The target is thioredoxin from Planctomicrobium piriforme.

Target sequence: MPPKWRPSTPPVTTKTMAEILRFNSALFVHFWADWDGNDPVLDRTIQQLMPEFEWRVRFFSCETDNKENWELLQRLNLKTVSSTSVLFLPNRHPRVIFGCQPLGVLSEELKRCLAGQISIESENRKTFSRELNIPLDWLTRPI

Starting minibinder: SAEQAAVLAGDDPEERYKRAVAKREEVKEAYKEAAANGGSPELLQELHSNISFYTPVMIAYVVSQ

Modelled complex:
């Protein structure tokens, strides 16, 4: 049997995500599925992105067809279940980035979010990036 | 869509879950076939959206158990 592809970044689960978020650092999580041929493309872009940001941002992956991760998916209320990245910043609503965005687009979006500036939600930005509409205490809320 | 509404119909959570699982698998196979056969970006996006529609139904049931 050929080995199944998986992302280059370390995996997270519902439980390990809770522990990682307590470190009060920025997290970039690639949500992927084995049936989505776009996820290997996105992973390659993320690998190119990492050297610029690894000093401040921790990079992980989350398999969305793994039931162990389903509580996390429900808490985030994600509208997409693959080809999707979520940026977690302390005391900020998580931001979802849809699809296989080019390296430059991802790099600029991370720079914008990490700078902490009040960002204008331009029409172009809205096509690929949005705050998740969930409460700030999404991780600890009762299900 | 009428298909999506049919999957969600009725008051039995377990039956809704079973229908969502079956339909999601059908759409996943259609997505893989369309991708392999040069399906349009619009078709691929529609199929991806359908997979994403059924997934929360499945998740809600499993998490509630």
């Amino acid at each position: 049997m050929p080995p199944k592809w998986r992302p280059s970044t370390p995996p997270v689960t519902t439980k390990t995500m809770a522990e990682i978020l307590r470190f009060n650092s920025a997290l970039f999580v690639h949500f992927w599925a084995d049936w989505d041929g776009n996820d290997p493309v996105l992973d390659r872009t993320i690998q190119q992105l990492m050297p610029e940001f690894e000093w401040r941002v921790r990079f992980f992956s989350c398999e969305t067809d793994n039931k162990e991760n389903w509580e996390l998916l429900q808490r985030l209320n994600l509208k997409t279940v693959s080809s999707t990245s979520v940026l977690f910043l302390p005391n900020r609503h998580p931001r979802v980035i849809f699809g296989c965005q080019p390296l430059g687009v991802l790099s600029e979006e991370l720079k914008r979010c990490l700078a902490g500036q009040i960002s204008i939600e331009s029409e172009n930005r809205k096509t690929f990036s949005r705050e998740l509409n969930i409460p700030l205490d999404w991780l600890t809320r009762p299900i | 869509s009428a298909e999506q509404a049919a999957v969600l119909a009725g008051d039995d959570p377990e039956e809704r879950y079973k229908r969502a699982v079956a339909k999601r698998e059908e759409v996943k196979e259609a997505y893989k076939e369309a991708a392999a056969n040069g399906g349009s970006p619009e078709l691929l996006q529609e199929l991806h959206s359908n997979i994403s529609f059924y997934t929360p139904v499945m998740i809600a049931y499993v998490v509630s158990q």

All structures and binding outcomes here are model predictions, and experiments could show something different.

## Round 1: R24Y/M58L

The binder replacements R24Y/M58L rank lower than the starting design. On the binder's second helix, R24 forms a salt bridge with target D65, which becomes a neutral hydrogen bond with tyrosine. On the third helix, leucine rests against target W70 as methionine does. Either the lost charge pairing or leucine's branched shape could matter, and the starting design remains the current lead.

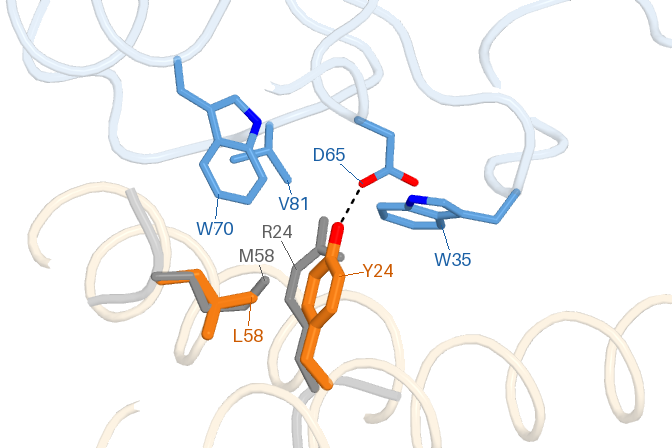
R24Y/M58L near target W35, D65, W70 and V81, with old side chains gray, new ones orange and target residues blue. Only one of the repeated predictions is pictured each time, with dashes for its possible hydrogen bonds; the text goes by what most predictions agree on, which may be fewer bonds.

## Round 2: Y17F/S52K

Y17F/S52K is inferior to the current lead by the score. Binder Y17 only brushes target K67, and phenylalanine loses even that. Binder S52 grazes the target loop of K79, T80 and V81, whereas lysine lies against K79, bringing like charges together. The hydrogen bond from binder Y31 to target D36 also disappears. Charge repulsion is plausible, but this pair cannot isolate it.

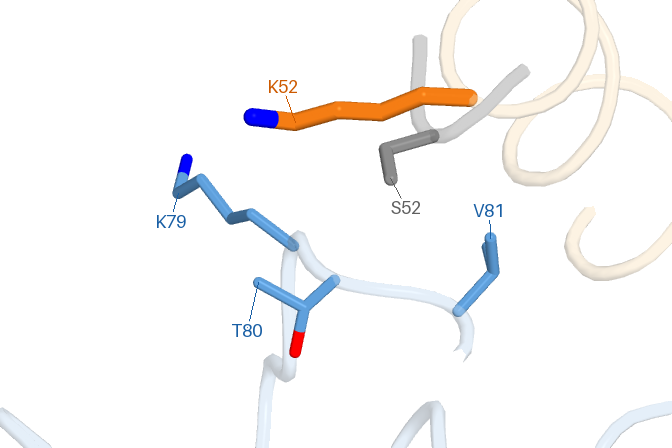
S52K beside target K79, T80 and V81.

## Round 3: M58W

With M58W, the design ranks far lower. Binder M58 lies against target W70, but the tryptophan variant has no reliable predicted placement, so its contacts cannot be read. A rigid double ring may be too bulky for a space that flexible methionine fits.

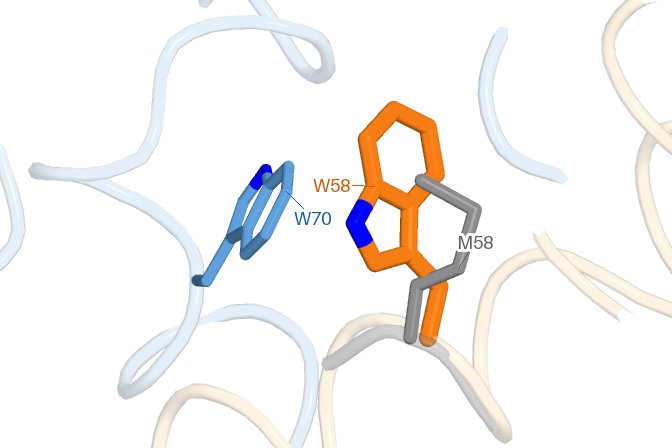
M58W beside target W70.

## Round 4: I59Q

I59Q ranks lower than the current lead. Binder I59 sits against W70 and L73 on a target helix. Glutamine keeps both, and also touches and hydrogen-bonds to target Q74, while binder V63 loses its contact with Q74. A polar amide probably suits this hydrophobic patch less well, and the added hydrogen bond does not compensate.

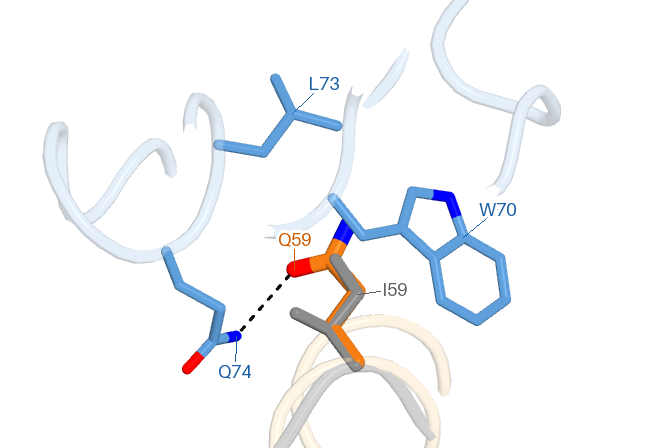
I59Q with target W70, L73 and Q74.

## Round 5: R24N/H48V

R24N/H48V is superior by the score and becomes the current lead. Binder N24 gives up the salt bridge to target D65 and makes no lasting contact. On the third helix, V48 keeps histidine's contact with target W35 but drops its hydrogen bonds to target D36 and S82. Elsewhere, binder Y17 gains a hydrogen bond to target K67, and binder Y31 loses its bond to D36.

Polar groups must shed water to meet a partner, so their bonds are not always a net gain. A small nonpolar neighbor may suit W35 better, though neither replacement can be credited alone. The lost salt bridge and Y31 bond evidently need not sink a design, which cautions against blaming them for rounds 1 and 2.

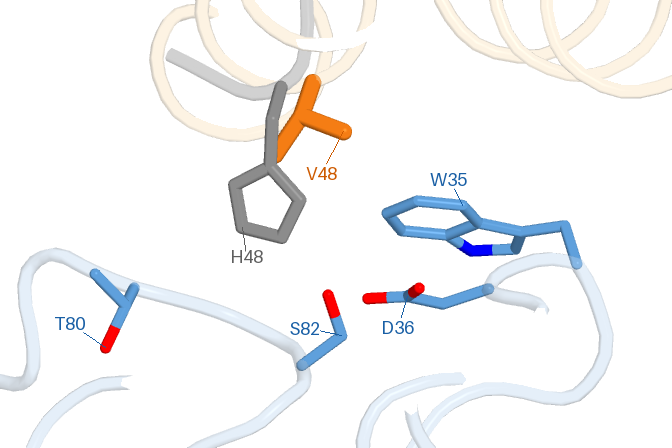
H48V with target W35, D36, T80 and S82.

## Round 6: K32W

K32W proves far inferior by the score. Binder K32, on the second helix, lies against target W35, as lysine's long hydrocarbon stem allows. Tryptophan instead touches P2 near the target's N-terminus. The larger ring may fit poorly beside W35, with P2 offering little in return.

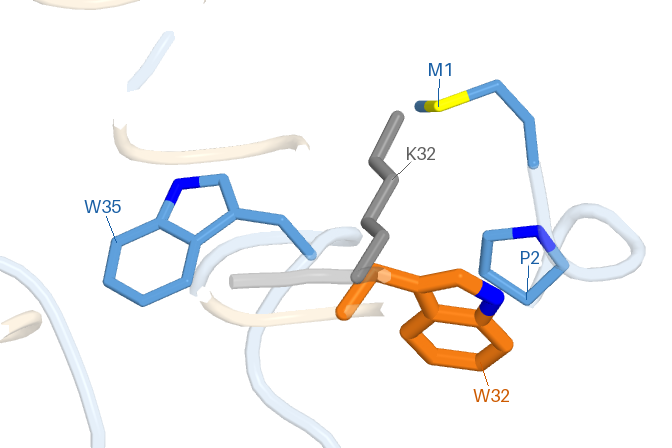
K32W with target M1, P2 and W35.

## Round 7: S52P

The design carrying S52P ranks far lower. Serine's light touch on target K79, T80 and V81 gives way to a complex that cannot be modelled with confidence. Proline lacks a backbone amide hydrogen and tends to bend helices, so it may distort the binder's third helix.

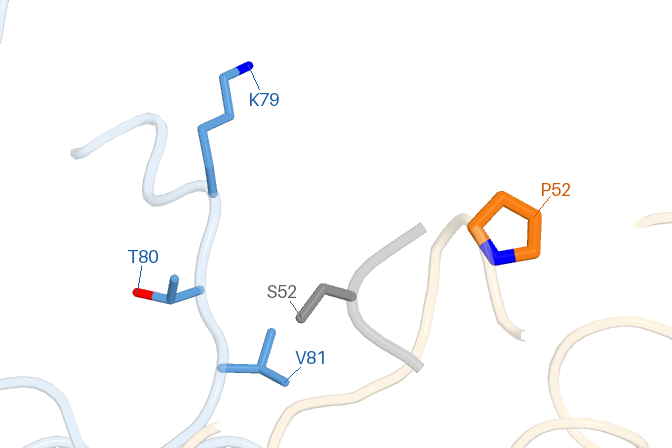
S52P, laid onto the earlier design's pose, beside target K79, T80 and V81.

## Round 8: S52D

S52D ranks higher and is carried forward into the current lead. Where serine only skims the loop, binder D52 settles against target K79 and T80 and hydrogen-bonds to the backbone of target V81. A short carboxylate is a good acceptor for a backbone amide, and nearby K79 may favor its negative charge, although no salt bridge is seen. This lone replacement accounts for the gain.

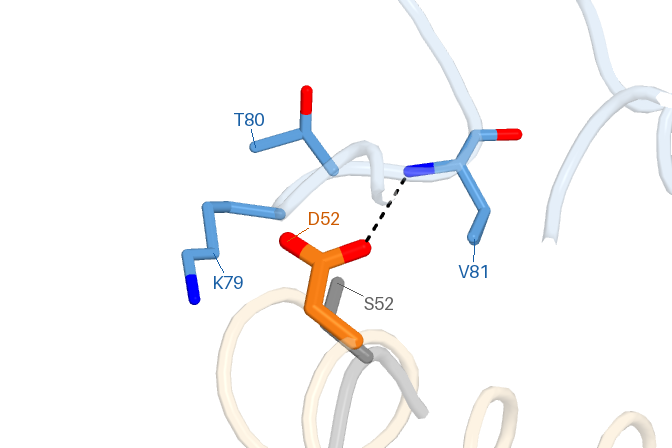
S52D beside target K79, T80 and V81.

## Round 9: M58R

By the score, M58R is far inferior. Arginine preserves methionine's contact with target W70 and adds a salt bridge to target D65, so the contacts alone do not explain the drop. Holding a large charged group at this otherwise nonpolar site may cost more than the bridge returns.

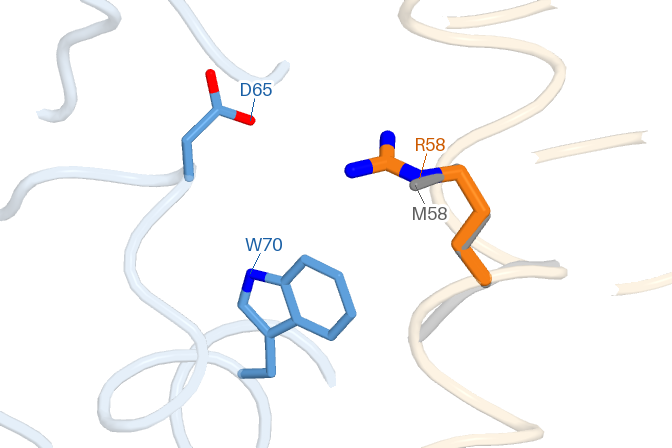
M58R with target D65 and W70.

## Round 10: Y31W/T55L

Y31W/T55L ranks far below the current lead. Binder Y31 touches target W35, and tryptophan extends that to target D36 and G37. Binder T55 touches target V81, and leucine reaches target W70 as well. Both larger side chains cover more surface, but either could be crowding a fit that was already close.

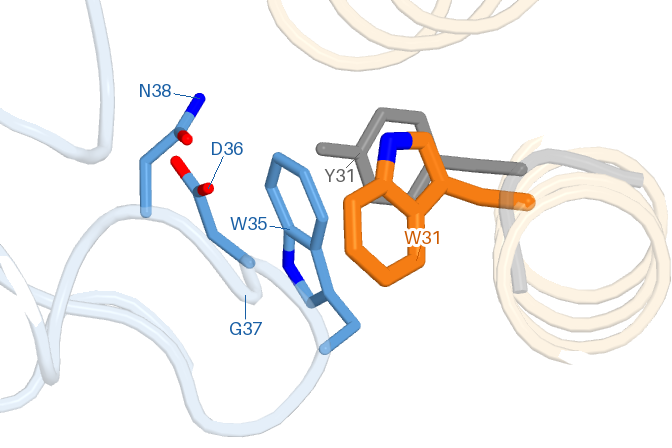
Y31W with target W35, D36, G37 and N38.

## Round 11: D52G

D52G leaves the design far inferior by the score. Glycine loses the contacts with target K79 and T80 and the hydrogen bond to the V81 backbone, and binder V48 slips away from target W35. This suggests that aspartate steadies the interface beyond its own site, though glycine may also loosen the helix itself.

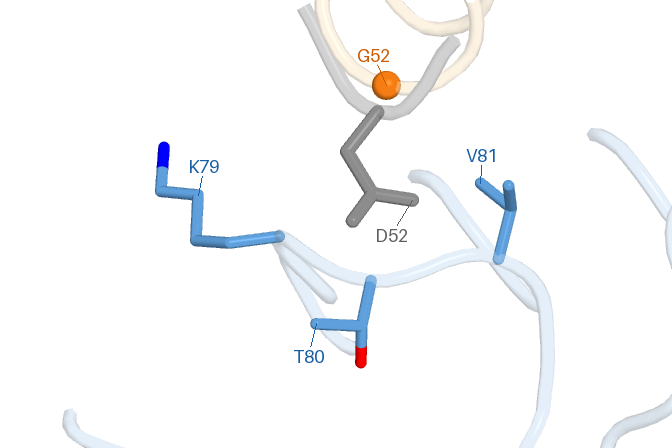
D52G beside target K79, T80 and V81.

## Round 12: Y31L

After Y31L, the design ranks far lower. Binder Y31 lies against target W35, whereas the leucine variant yields no trustworthy arrangement of the two chains. Hydrophobicity alone seems insufficient here. Together with round 10, this hints that tyrosine's particular size and flat shape matter.

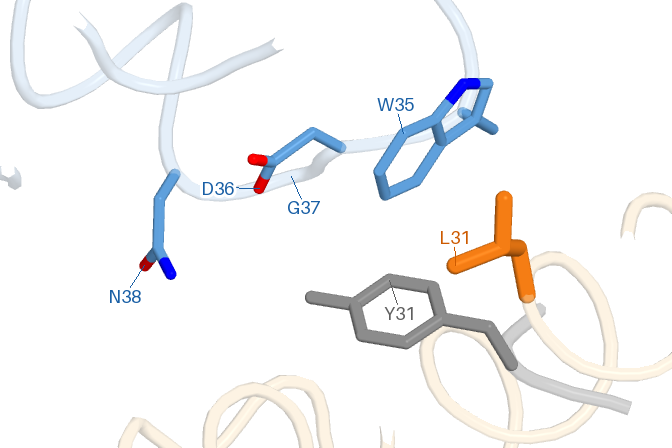
Y31L, laid onto the earlier design's pose, with target W35, D36, G37 and N38.

## Round 13: V48S/I59M

V48S/I59M is far inferior to the current lead by the score. Binder S48 still touches target W35, and binder M59 still meets target W70 and L73, so the partners offer no explanation. Serine presents less nonpolar surface than valine, and methionine is more flexible than isoleucine; either could be responsible.

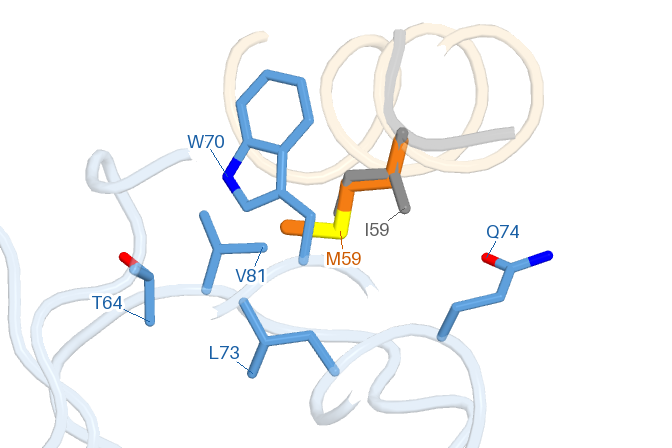
I59M with target T64, W70, L73, Q74 and V81.

## Round 14: I59L

I59L ranks lower. Leucine meets target W70 and L73 as isoleucine does, but binder V63, a helical turn away, loses its contact with W70. These isomers differ only in where they branch, so shape is the likely cause. As in round 4, changing position 59 disturbs V63.

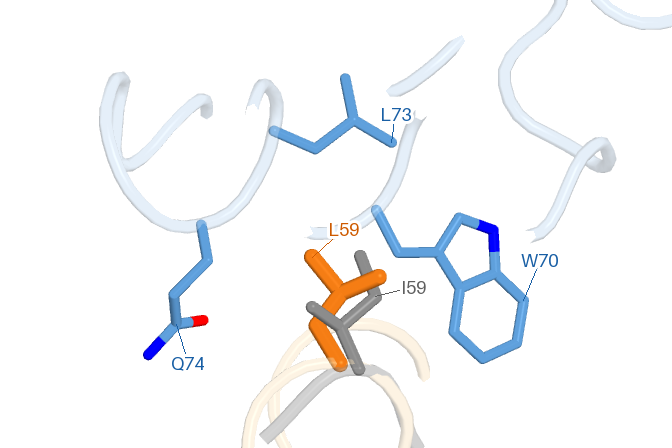
I59L with target W70, L73 and Q74.

## Round 15: K32Y/D52M

The pair K32Y/D52M ranks far lower. Binder Y32 keeps lysine's contact with target W35 and adds target P2. Binder M52 touches target T80 and V81 but loses K79 and the backbone hydrogen bond. Earlier rounds make both suspect, since a ring at position 32 and removal of the aspartate each fare badly alone.

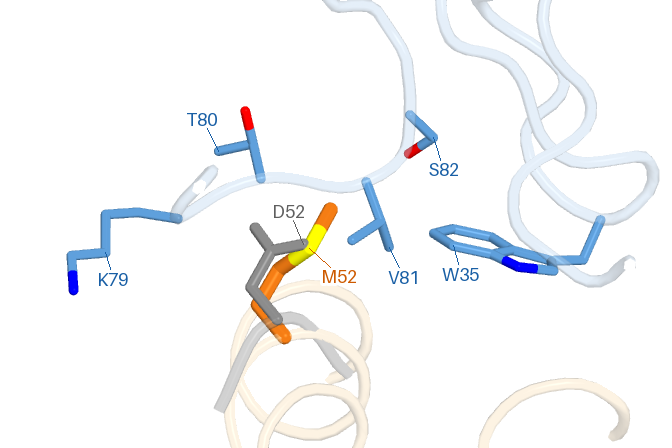
D52M with target W35, K79, T80, V81 and S82.

## Round 16: K28S/Y31K

K28S/Y31K comes out far inferior by the score. In the current lead, binder K28 and Y31 both lie against target W35, and K28 also forms a salt bridge with target D65. The variant's position on the target is too uncertain to interpret. Serine lacks lysine's reach and charge, and lysine lacks tyrosine's ring, so either loss could undermine this patch.

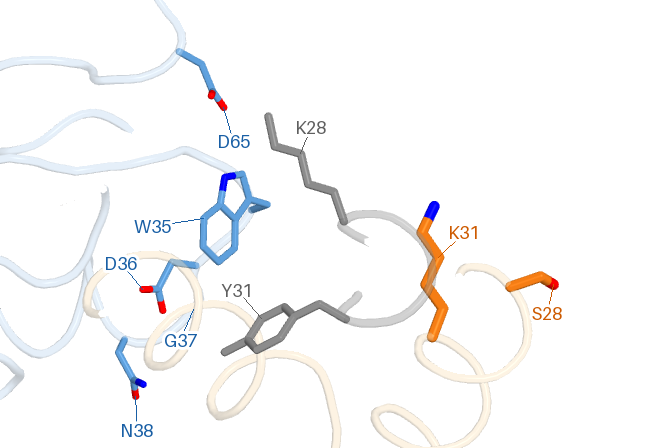
K28S/Y31K, laid onto the earlier design's pose, with target W35, D36, G37, N38 and D65.

## Round 17: D12G/D52S

With D12G/D52S, the design ranks far below the current lead. Binder position 12 is in a loop and makes no persistent target contact as either residue. Serine at 52 returns to grazing target K79, T80 and V81, without the backbone hydrogen bond. Undoing round 8 probably explains at least part of the drop, though the loop glycine may contribute.

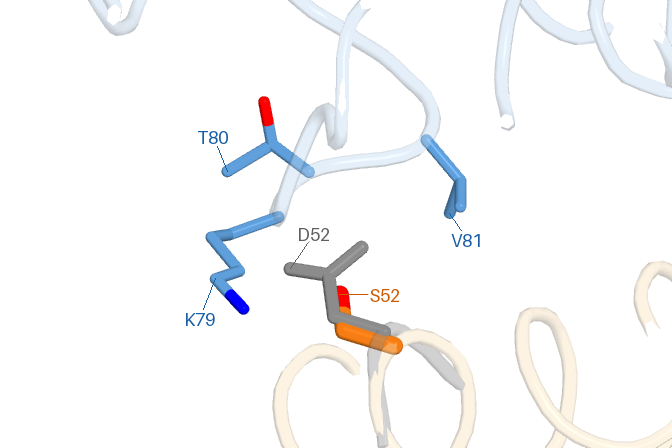
D52S beside target K79, T80 and V81.

## Round 18: P56L

P56L is superior by the score and becomes the current lead. Binder P56, in the third helix, has no regular contact with the target, whereas leucine rests against target K79, presumably along its hydrocarbon stem. Removing proline may also make the helix more regular. Binder K32 loses its contact with target W35, so that contact appears dispensable, and its loss is unlikely to explain round 6 by itself.

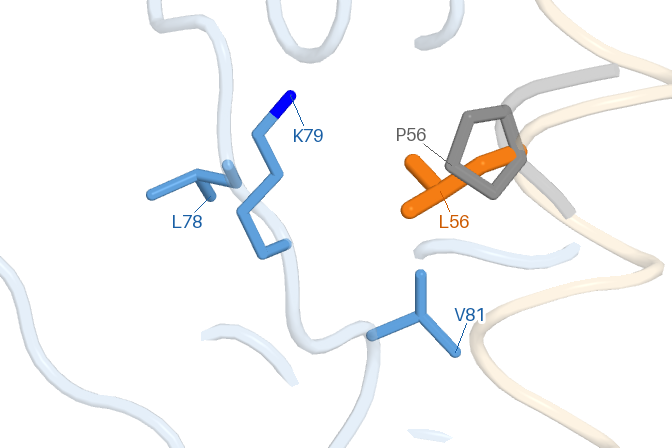
P56L with target L78, K79 and V81.

## The resulting design

The best design overall carries R24N/H48V/S52D/P56L. It ranks far higher than the start, and its interface is predicted with confidence.

Final sequence: SAEQAAVLAGDDPEERYKRAVAKNEEVKEAYKEAAANGGSPELLQELVSNIDFYTLVMIAYVVSQ

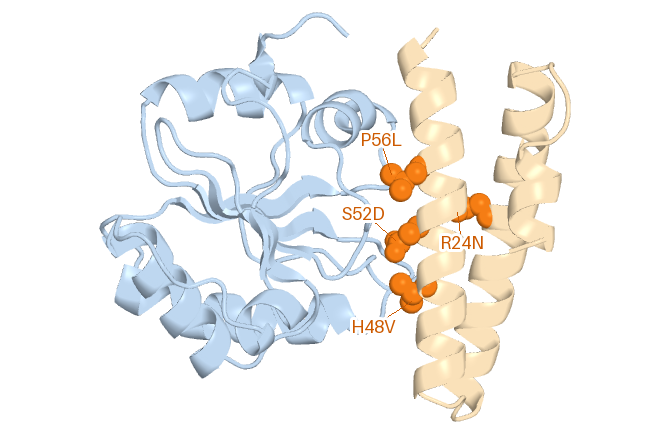
The whole final complex, with the target pale blue, the binder pale orange and side chains that differ from the start shown as orange spheres.

## What this target wants

Around target W35, the predictions favor binder K28, Y31, V48 and I51. Position 28 offers a long, positive side chain that also pairs with target D65, and tyrosine is the best residue tried at 31. A small nonpolar residue works at 48, although valine arrives together with N24 and is never tested alone.

Along the target loop from K79 to V81, they favor a short, negative hydrogen-bond acceptor at binder position 52, where aspartate engages the V81 backbone. Binder T55 covers V81, and leucine at 56 supplies a helix-friendly, nonpolar partner for K79.

On the target helix bearing W70, they favor closely fitting hydrophobic side chains: binder M58, I59, V62 and V63 all meet W70. I59 also reaches target L73, and V63 reaches target Q74 and I143. I51, V62 and V63 are never varied, so their roles are inferred from contacts alone.

The predictions argue against proline or glycine at 52, tryptophan at 32 or 58, arginine at 58, leucine at 31, and glutamine or even leucine at 59. An extra hydrogen bond, salt bridge or larger side chain appears worthwhile only when it suits the shape and polarity of the surface it meets.